The target is a C-type lectin domain-containing protein from Ostreidae.

Target sequence: MIRTIGCLFNLLHIAFGCLIGWTPFNTSCYHLSGESTSWMDAMKMCEMRGAYLAHVDAASEDDFITSLMKTNGVHNVWLGGSDWSVEGQWVWEPEGTPFQYSRFSSGKPDNKNGENCLVKQAHHHYHWNDNDCDDHNAYICENRNNLGNPAVG

Starting minibinder sequence: MKSIEEIVEEVMKEFGVSIEDLKEFILEAYEKLDIEEIKSKKFVKKYARKLYKRYKKRYGNTGNELENYYIILKVLKKLRKQAKEAAKQ

Folding the sequences together gives this model.
């Protein structure tokens, strides 16, 4: 009658489940937007979902985001980086943590025109650039609060 | 040509906020603004940071630092656009 298949394997599958419209990678869930917004609006849209604009901490994560962009035909996405507080010192928002990994295009960021917001761009081989925060791009939200990793707030 | 009051109200509406202290601060700062300097993107960025630091010193940490900075920056960007358009006429 009851195989009791609701054992550890079922719990592990549930722990890696993401909401509809979100794609799992490692211990996070990612959502690629269907609309384009300013960087600040993108950050607010992610925040409303209990998430944040994606923080990219490793090459494998960067490559995953590349594949997500290619699969969906998206050429530019906002990421969660900015240097608004101190010019040239890039941090992940909202926590303000310094970058440990980066994939800026050659010669970027150049900071010459008041560009403070991090974008990942197909026409730069999916590398990173600094853009005017008022430009409209798609965006990627990240939530590290999978069932296996309790939310911290 | 929009007044500074109209620009500030427009920007705050875009951010979905109404912050009276920040509005009054921006209006005060506008009275001392050199219209020729505002045409430069480099000046706008540096001045936005300067204004935000002065705002924070006067009113303390209100908990919305990034948003308040971007409100100031966007007001200055709109002033720059308006000043450049007036110069073309």
């Amino acid at each position: 009658m009851i195989r009791t298949i609701g054992c550890l394997f079922n719990l592990l599958h549930i722990a890696f489940g993401c909401l509809i419209g979100w794609t799992p990678f490692n211990t996070s869930c990612y959502h690629l937007s269907g609309e384009s917004t300013s960087w600040m609006d993108a950050m607010k849209m992610c925040e409303m979902r209990g998430a944040y604009l994606a923080h990219v901490d490793a090459a494998s994560e960067d490559d995953f985001i590349t594949s997500l962009m290619k699969t969906n035909g998206v050429h530019n996405v906002w990421l969660g980086g900015s240097d608004w507080s101190v010019e040239g010192q890039w941090v992940w928002e909202p926590e303000g943590t310094p970058f440990q990994y980066s994939r800026f295009s050659s010669g970027k960021p150049d900071n010459k025109n008041g560009e403070n917001c991090l974008v990942k761009q197909a026409h730069h081989h999916y590398h990173w650039n600094d853009n005017d925060c008022d430009d409209h791009n798609a965006y990627i939200c990240e939530n590290r609060n999978n069932l296996g990793n309790p939310a911290v707030g | 040509m929009k007044s500074i009051e109209e620009i500030v109200e427009e920007v705050m509406k875009e951010f979905g906020v109404s912050i009276e202290d920040l509005k009054e601060f921006i209006l005060e700062a506008y009275e001392k603004l050199d219209i020729e300097e505002i045409k430069s993107k480099k000046f706008v960025k540096k001045y936005a940071r300067k204004l935000y630091k002065r705002y924070k010193k006067r009113y303390g940490n209100t908990g919305n630092e990034l948003e308040n900075y971007y409100i100031i920056l966007k007001v200055l960007k709109k002033l720059r656009k308006q000043a450049k358009e007036a110069a073309k006429q």

All structures and effects described here are computed predictions rather than measurements, and real binding may differ.

## Variant 1

Is the binder's D21E variant predicted to retain less affinity than the starting design?

Result: No, it is expected to retain about the same. Neither aspartate nor the longer glutamate at this helix 2 position makes steady contact with the target. Binder Y70 gains packing against target W84 and C117, without evident benefit. The starting design remains the template, the best design so far, on which the next variant is built.

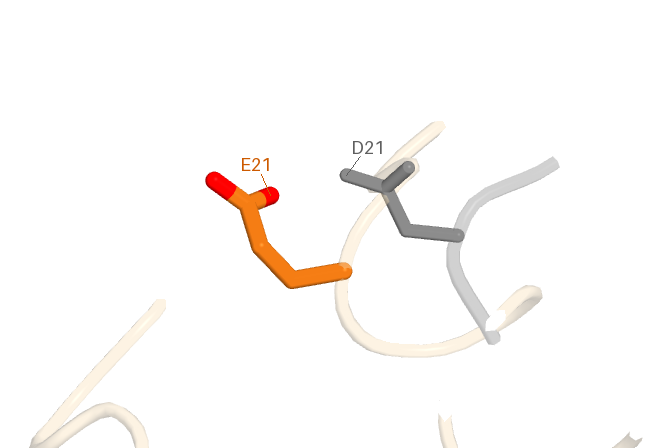
D21E, with the old side chain gray and the new one orange; target residues, blue in other close-ups, are too distant to appear. The close-ups each come from a single predicted structure, whose polar contacts are dashed; the text counts only contacts that most of the models share.

## Variant 2

Would Y70F tighten or loosen the predicted grip on the target?

Result: Tighten it, in the model. On helix 5, the tyrosine rests against target W39, M40 and C133. Phenylalanine keeps these partners and adds target W84. This nonpolar patch may prefer a ring without a hydroxyl, which is costly to bury unpaired. Y70F enters the template.

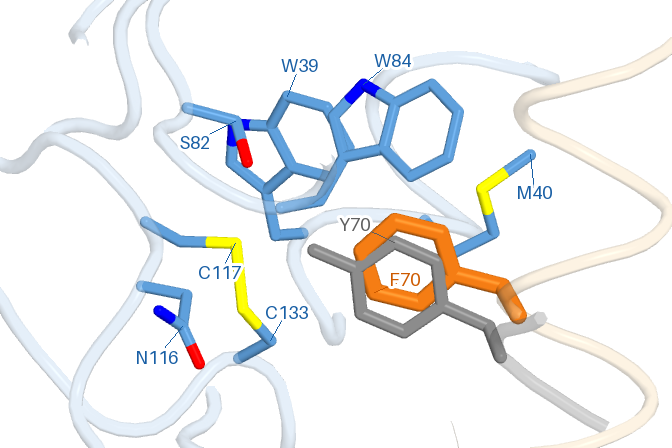
Y70F among target W39, M40, W84 and C133.

## Variant 3

Could L73Q with K74R give the binder a tighter predicted hold?

Result: Yes, a tighter hold is expected. On helix 5, L73 has no steady partner, whereas the glutamine amide hydrogen-bonds to target N116. Binder K74 only grazes target D134, whereas arginine forms a salt bridge with it. Either polar contact could account for the gain, and both replacements are carried forward.

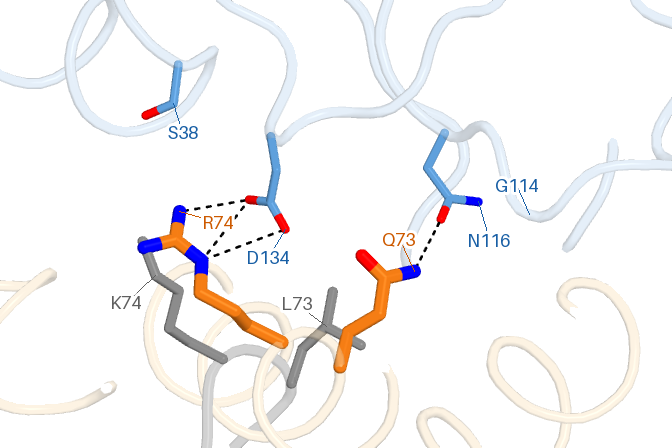
L73Q and K74R near target N116 and D134.

## Variant 4

Would a variant with K41E, E65K, L66I and R74T be expected to bind less well than the template?

Result: Yes, far less well by prediction. Binder position 41, on helix 4, trades packing against target N113 for a negative charge beside target D132. On helix 5, threonine 74 gives up the salt bridge to target D134, and isoleucine 66 loses target W39 while keeping M40, M43, W84 and E93. Lysine 65 settles against target W84, which glutamate only brushes.

The links from binder K45 to target E87 and from binder Q73 to target N116 also disappear. Repulsion and lost contacts plausibly add up, though their shares are unknown. The template stays.

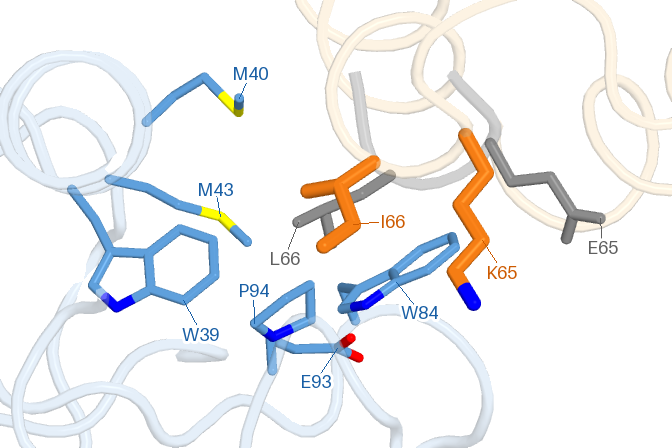
L66I and E65K with target W39, M40, M43, W84 and E93.

## Variant 5

How would you characterise the predicted binding outcome of K53R with E67V?

Result: Impaired binding is predicted. Arginine 53, on helix 4, gains a hydrogen bond to the backbone of target S85, where lysine has no lasting contact. On helix 5, however, E67 lies against target M40 and pairs with target K44. The short, uncharged valine loses that salt bridge and scarcely reaches M40, which probably outweighs the new bond. Neither replacement is kept.

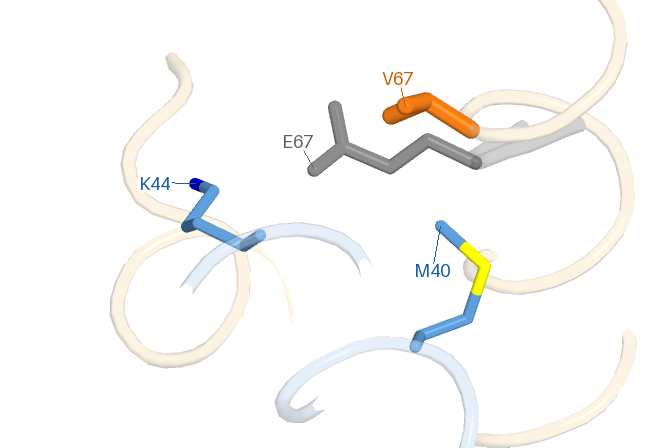
E67V beside target M40 and K44.

## Variant 6

Does the variant combining K45L, K53R, Y69F and F70M retain less predicted affinity than the template?

Result: No, it is modelled to hold more. On helix 4, leucine 45 gives up lysine's salt bridge to target E87, keeps target G114 and adds packing against N116. Arginine 53 again bonds to the backbone of target S85.

On helix 5, residue 69 still lies against target W84 without its hydroxyl. The flexible methionine 70 keeps target W39 and C133 but loses M40, W84, N116 and C117. The contacts alone do not explain why this trade comes out ahead. All four replacements join the template.

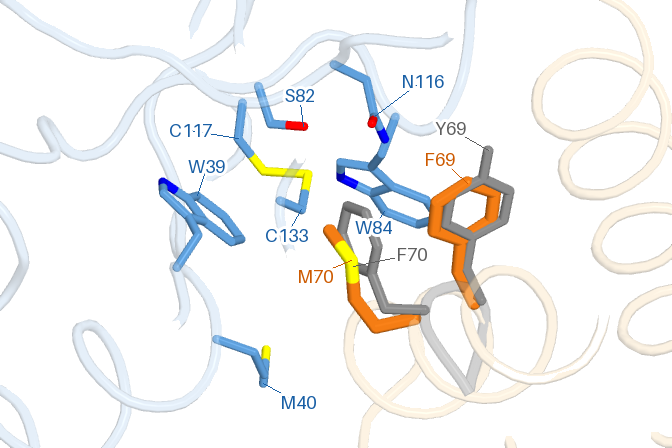
F70M and Y69F with target W39, M40, W84 and C133.

## Variant 7

Would K42E, R49W and Y52I together tighten or loosen the modelled grip?

Result: Loosen it greatly, by prediction. The variant cannot be placed reliably on the target, so only the old helix 4 contacts offer clues. Binder R49 hydrogen-bonds to the backbone of target D83 and W84 and forms salt bridges with D83 and E87, a network that tryptophan is unlikely to reproduce. Binder Y52 leans on target W84, and binder K42 skims target K112 and G114. Losing the arginine is a plausible cause, though it is not isolated here. The template is unchanged.

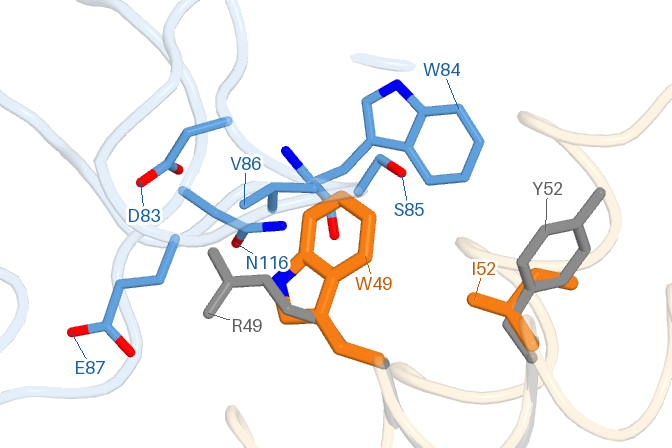
R49W and Y52I laid onto the template's pose, near target D83, W84 and E87.

## Variant 8

Could L45K with R53K give the binder a tighter predicted hold?

Result: No, a looser hold is expected. Lysine 45 recovers the salt bridge to target E87 but loses leucine's packing against target N116, and lysine 53 drops the backbone bond to target S85. Because binder F69 and M70 stay in place, this reversal shows that L45 and R53 help as a pair, without separating their contributions. Both remain in the template.

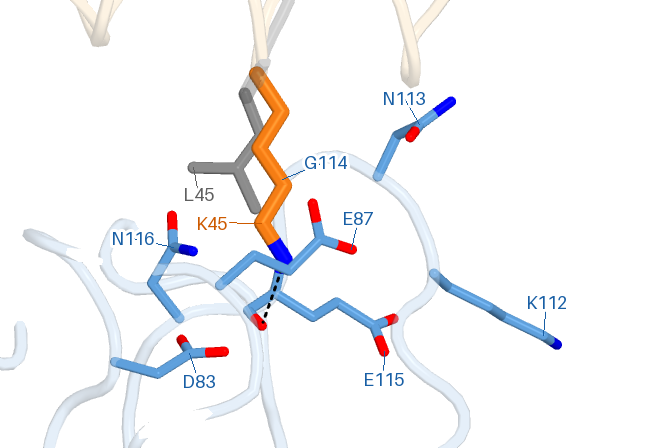
L45K with target E87, G114 and N116.

## Variant 9

Would the variant with G16H, D21E and I38L be expected to bind less well than the template?

Result: No, it is predicted to bind better. These binder positions lie in a loop, helix 2 and helix 3, respectively, and none touches the target steadily before or after. The contacts therefore leave the gain unexplained, although an effect on the binder's own fold is conceivable. All three replacements are carried forward.

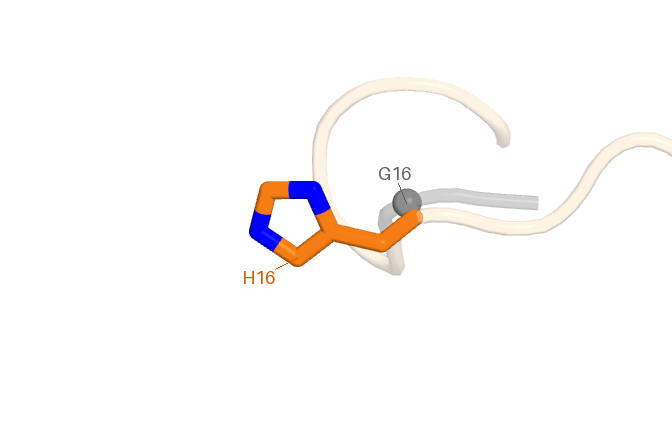
G16H, with no target residue near enough to be drawn.

## Variant 10

How would you characterise the predicted binding outcome of R49N?

Result: Severely impaired binding is predicted. Arginine's salt bridges to target D83 and E87 vanish, as do its backbone bonds to D83 and W84. The short, neutral asparagine merely grazes target W84 and S85. Packing of binder L45 against target N116, and of binder R74 against target D134, is lost too. Polarity alone seems insufficient at this site, and the template keeps R49.

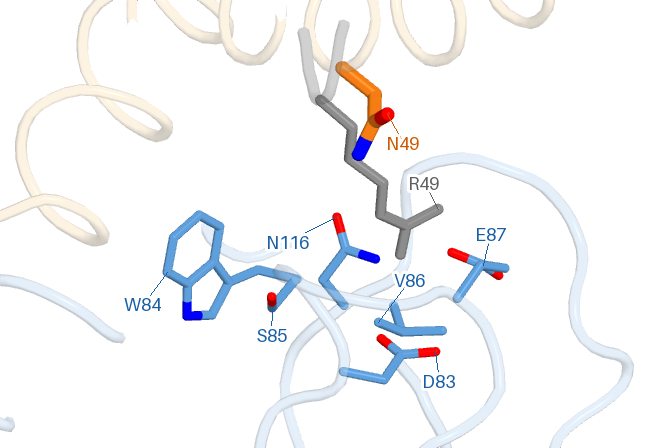
R49N with target D83, W84, S85 and E87.

## Variant 11

Does the Q73T variant retain less predicted affinity than the template?

Result: Yes, it is expected to retain less. Glutamine hydrogen-bonds to target N116, while threonine finds no steady partner, probably because its hydroxyl sits too near the binder's backbone to span the gap. Binder K77 also stops packing against target D134. Q73 stays.

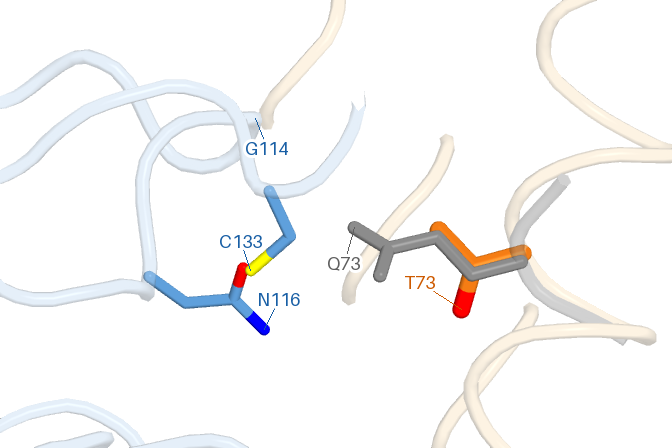
Q73T near target G114, N116 and C133.

## Variant 12

Would R49V tighten or loosen the predicted grip?

Result: Loosen it sharply, in the model. No dependable bound arrangement emerges. Valine's side chain has neither the charge to pair with target D83 and E87 nor the donors to bond to the target backbone. Together with R49N, this suggests that arginine anchors the interface, and the template retains it.

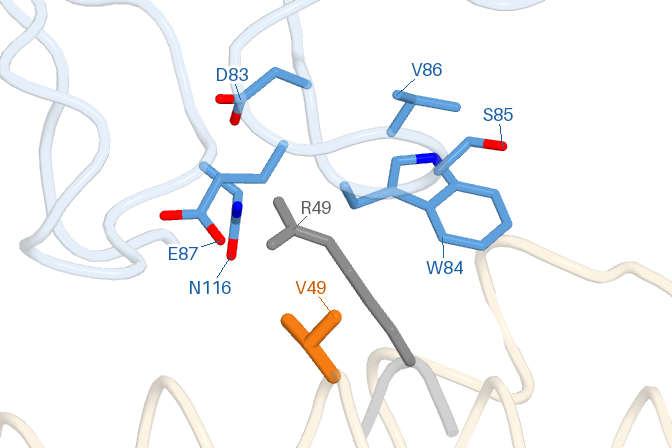
R49V with target D83, W84 and E87.

## Variant 13

Could K41D with L45R give the binder a tighter predicted hold?

Result: No, a far looser hold is expected. Arginine 45 keeps leucine's packing partners and adds a salt bridge to target E87 and backbone bonds to target N111 and E115. Aspartate 41, however, turns a salt bridge with target D132 into a meeting of like charges.

Binder R49 also loses its bridge to target D83 and its packing against W84, and binder K77 no longer packs against target D134. Repulsion, disturbance of R49 by a neighbouring arginine, or both may outweigh the new bonds. Neither replacement is adopted.

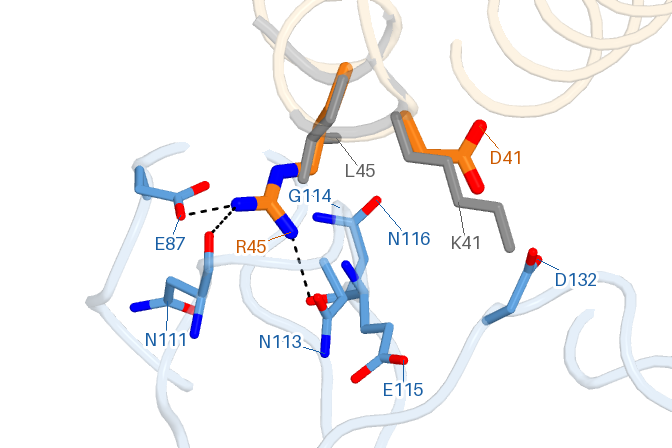
L45R and K41D with target E87, N111, E115 and D132.

## Variant 14

Would the E67K variant be expected to bind less well than the template?

Result: Yes, less well by prediction. Lysine still rests against target M40 but, being positive, cannot keep glutamate's salt bridge to target K44. Binder F15 loses its backbone hydrogen bond with K44, and binder R74 its packing against target D134, although binder M70 gains contact with target M40. Like the variant containing E67V, this points to the value of an acid here. E67 stays.

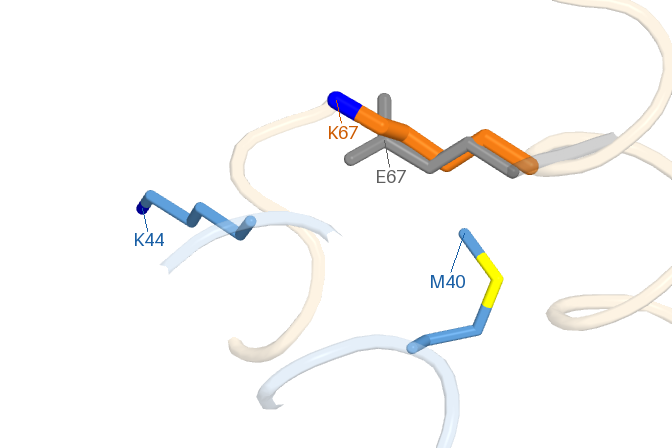
E67K beside target M40 and K44.

## Variant 15

How would you characterise the predicted binding outcome of F69E?

Result: Greatly impaired binding is predicted. The model finds no trustworthy placement for the variant. Both tyrosine and phenylalanine at this position lie against target W84, so glutamate probably removes useful aromatic packing and brings a charge to a nonpolar surface. The template keeps F69.

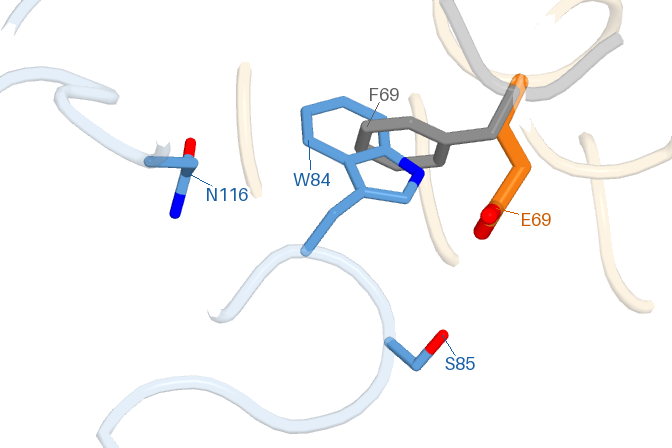
F69E with target W84, S85 and N116.

## Variant 16

Does the variant with K41H, L45Q, E65T and Q73S retain less predicted affinity than the template?

Result: Yes, it is expected to retain far less. Histidine 41 loses the salt bridge to target D132 and only brushes target N113 and G114. Glutamine 45 keeps target G114 but loses N116, and serine 73 drops the hydrogen bond to that same asparagine. Binder position 65 stays marginal to target W84.

The bridge from binder R49 to target D83 and the packing of binder K77 against target D134 also go. The damage may be cumulative, and the template stands.

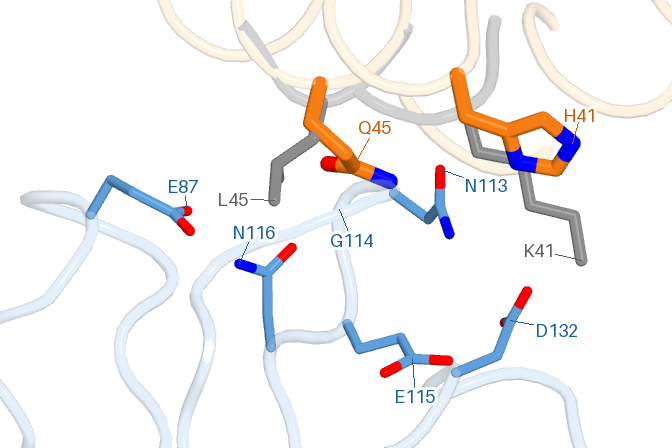
L45Q and K41H with target N113, G114, N116 and D132.

## What the predictions favor

The best design is variant 9, predicted to bind far better than the start. It carries G16H, D21E, I38L, K45L, K53R, Y69F, Y70M, L73Q and K74R.

Final sequence: MKSIEEIVEEVMKEFHVSIEELKEFILEAYEKLDIEELKSKKFVLKYARKLYRRYKKRYGNTGNELENFMIIQRVLKKLRKQAKEAAKQ

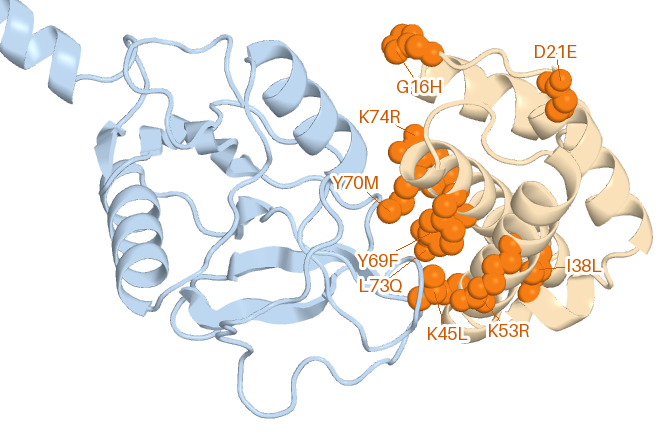
The final complex, with the target pale blue, the binder pale orange and side chains that differ from the start as orange spheres.

The predictions favor a nonpolar centre supplied mainly by binder helices 4 and 5. Aromatic rings at binder positions 52 and 69 meet target W84, while leucine 66 spans target W39, M40, M43, W84 and E93. From helix 1, binder F15 adds contact with target M40 and K44. At binder position 70, facing target W39 and C133, phenylalanine outperforms tyrosine, and methionine is supported only in combination.

Around this centre, they favor long polar side chains and complementary charges, above all arginine 49 for target D83, E87 and the nearby backbone. Binder K41, R74 and K77 offer positive charge to the acidic patch of target D132 and D134, glutamate 67 matches target K44, and glutamine 73 reaches target N116. Leucine 45 and arginine 53 are favored together.

The predictions argue against replacing binder R49, shortening Q73, removing the acid at 67 or placing one at 69. Acids at binder position 41, beside target D132, also look unfavorable, though they appear only alongside other replacements.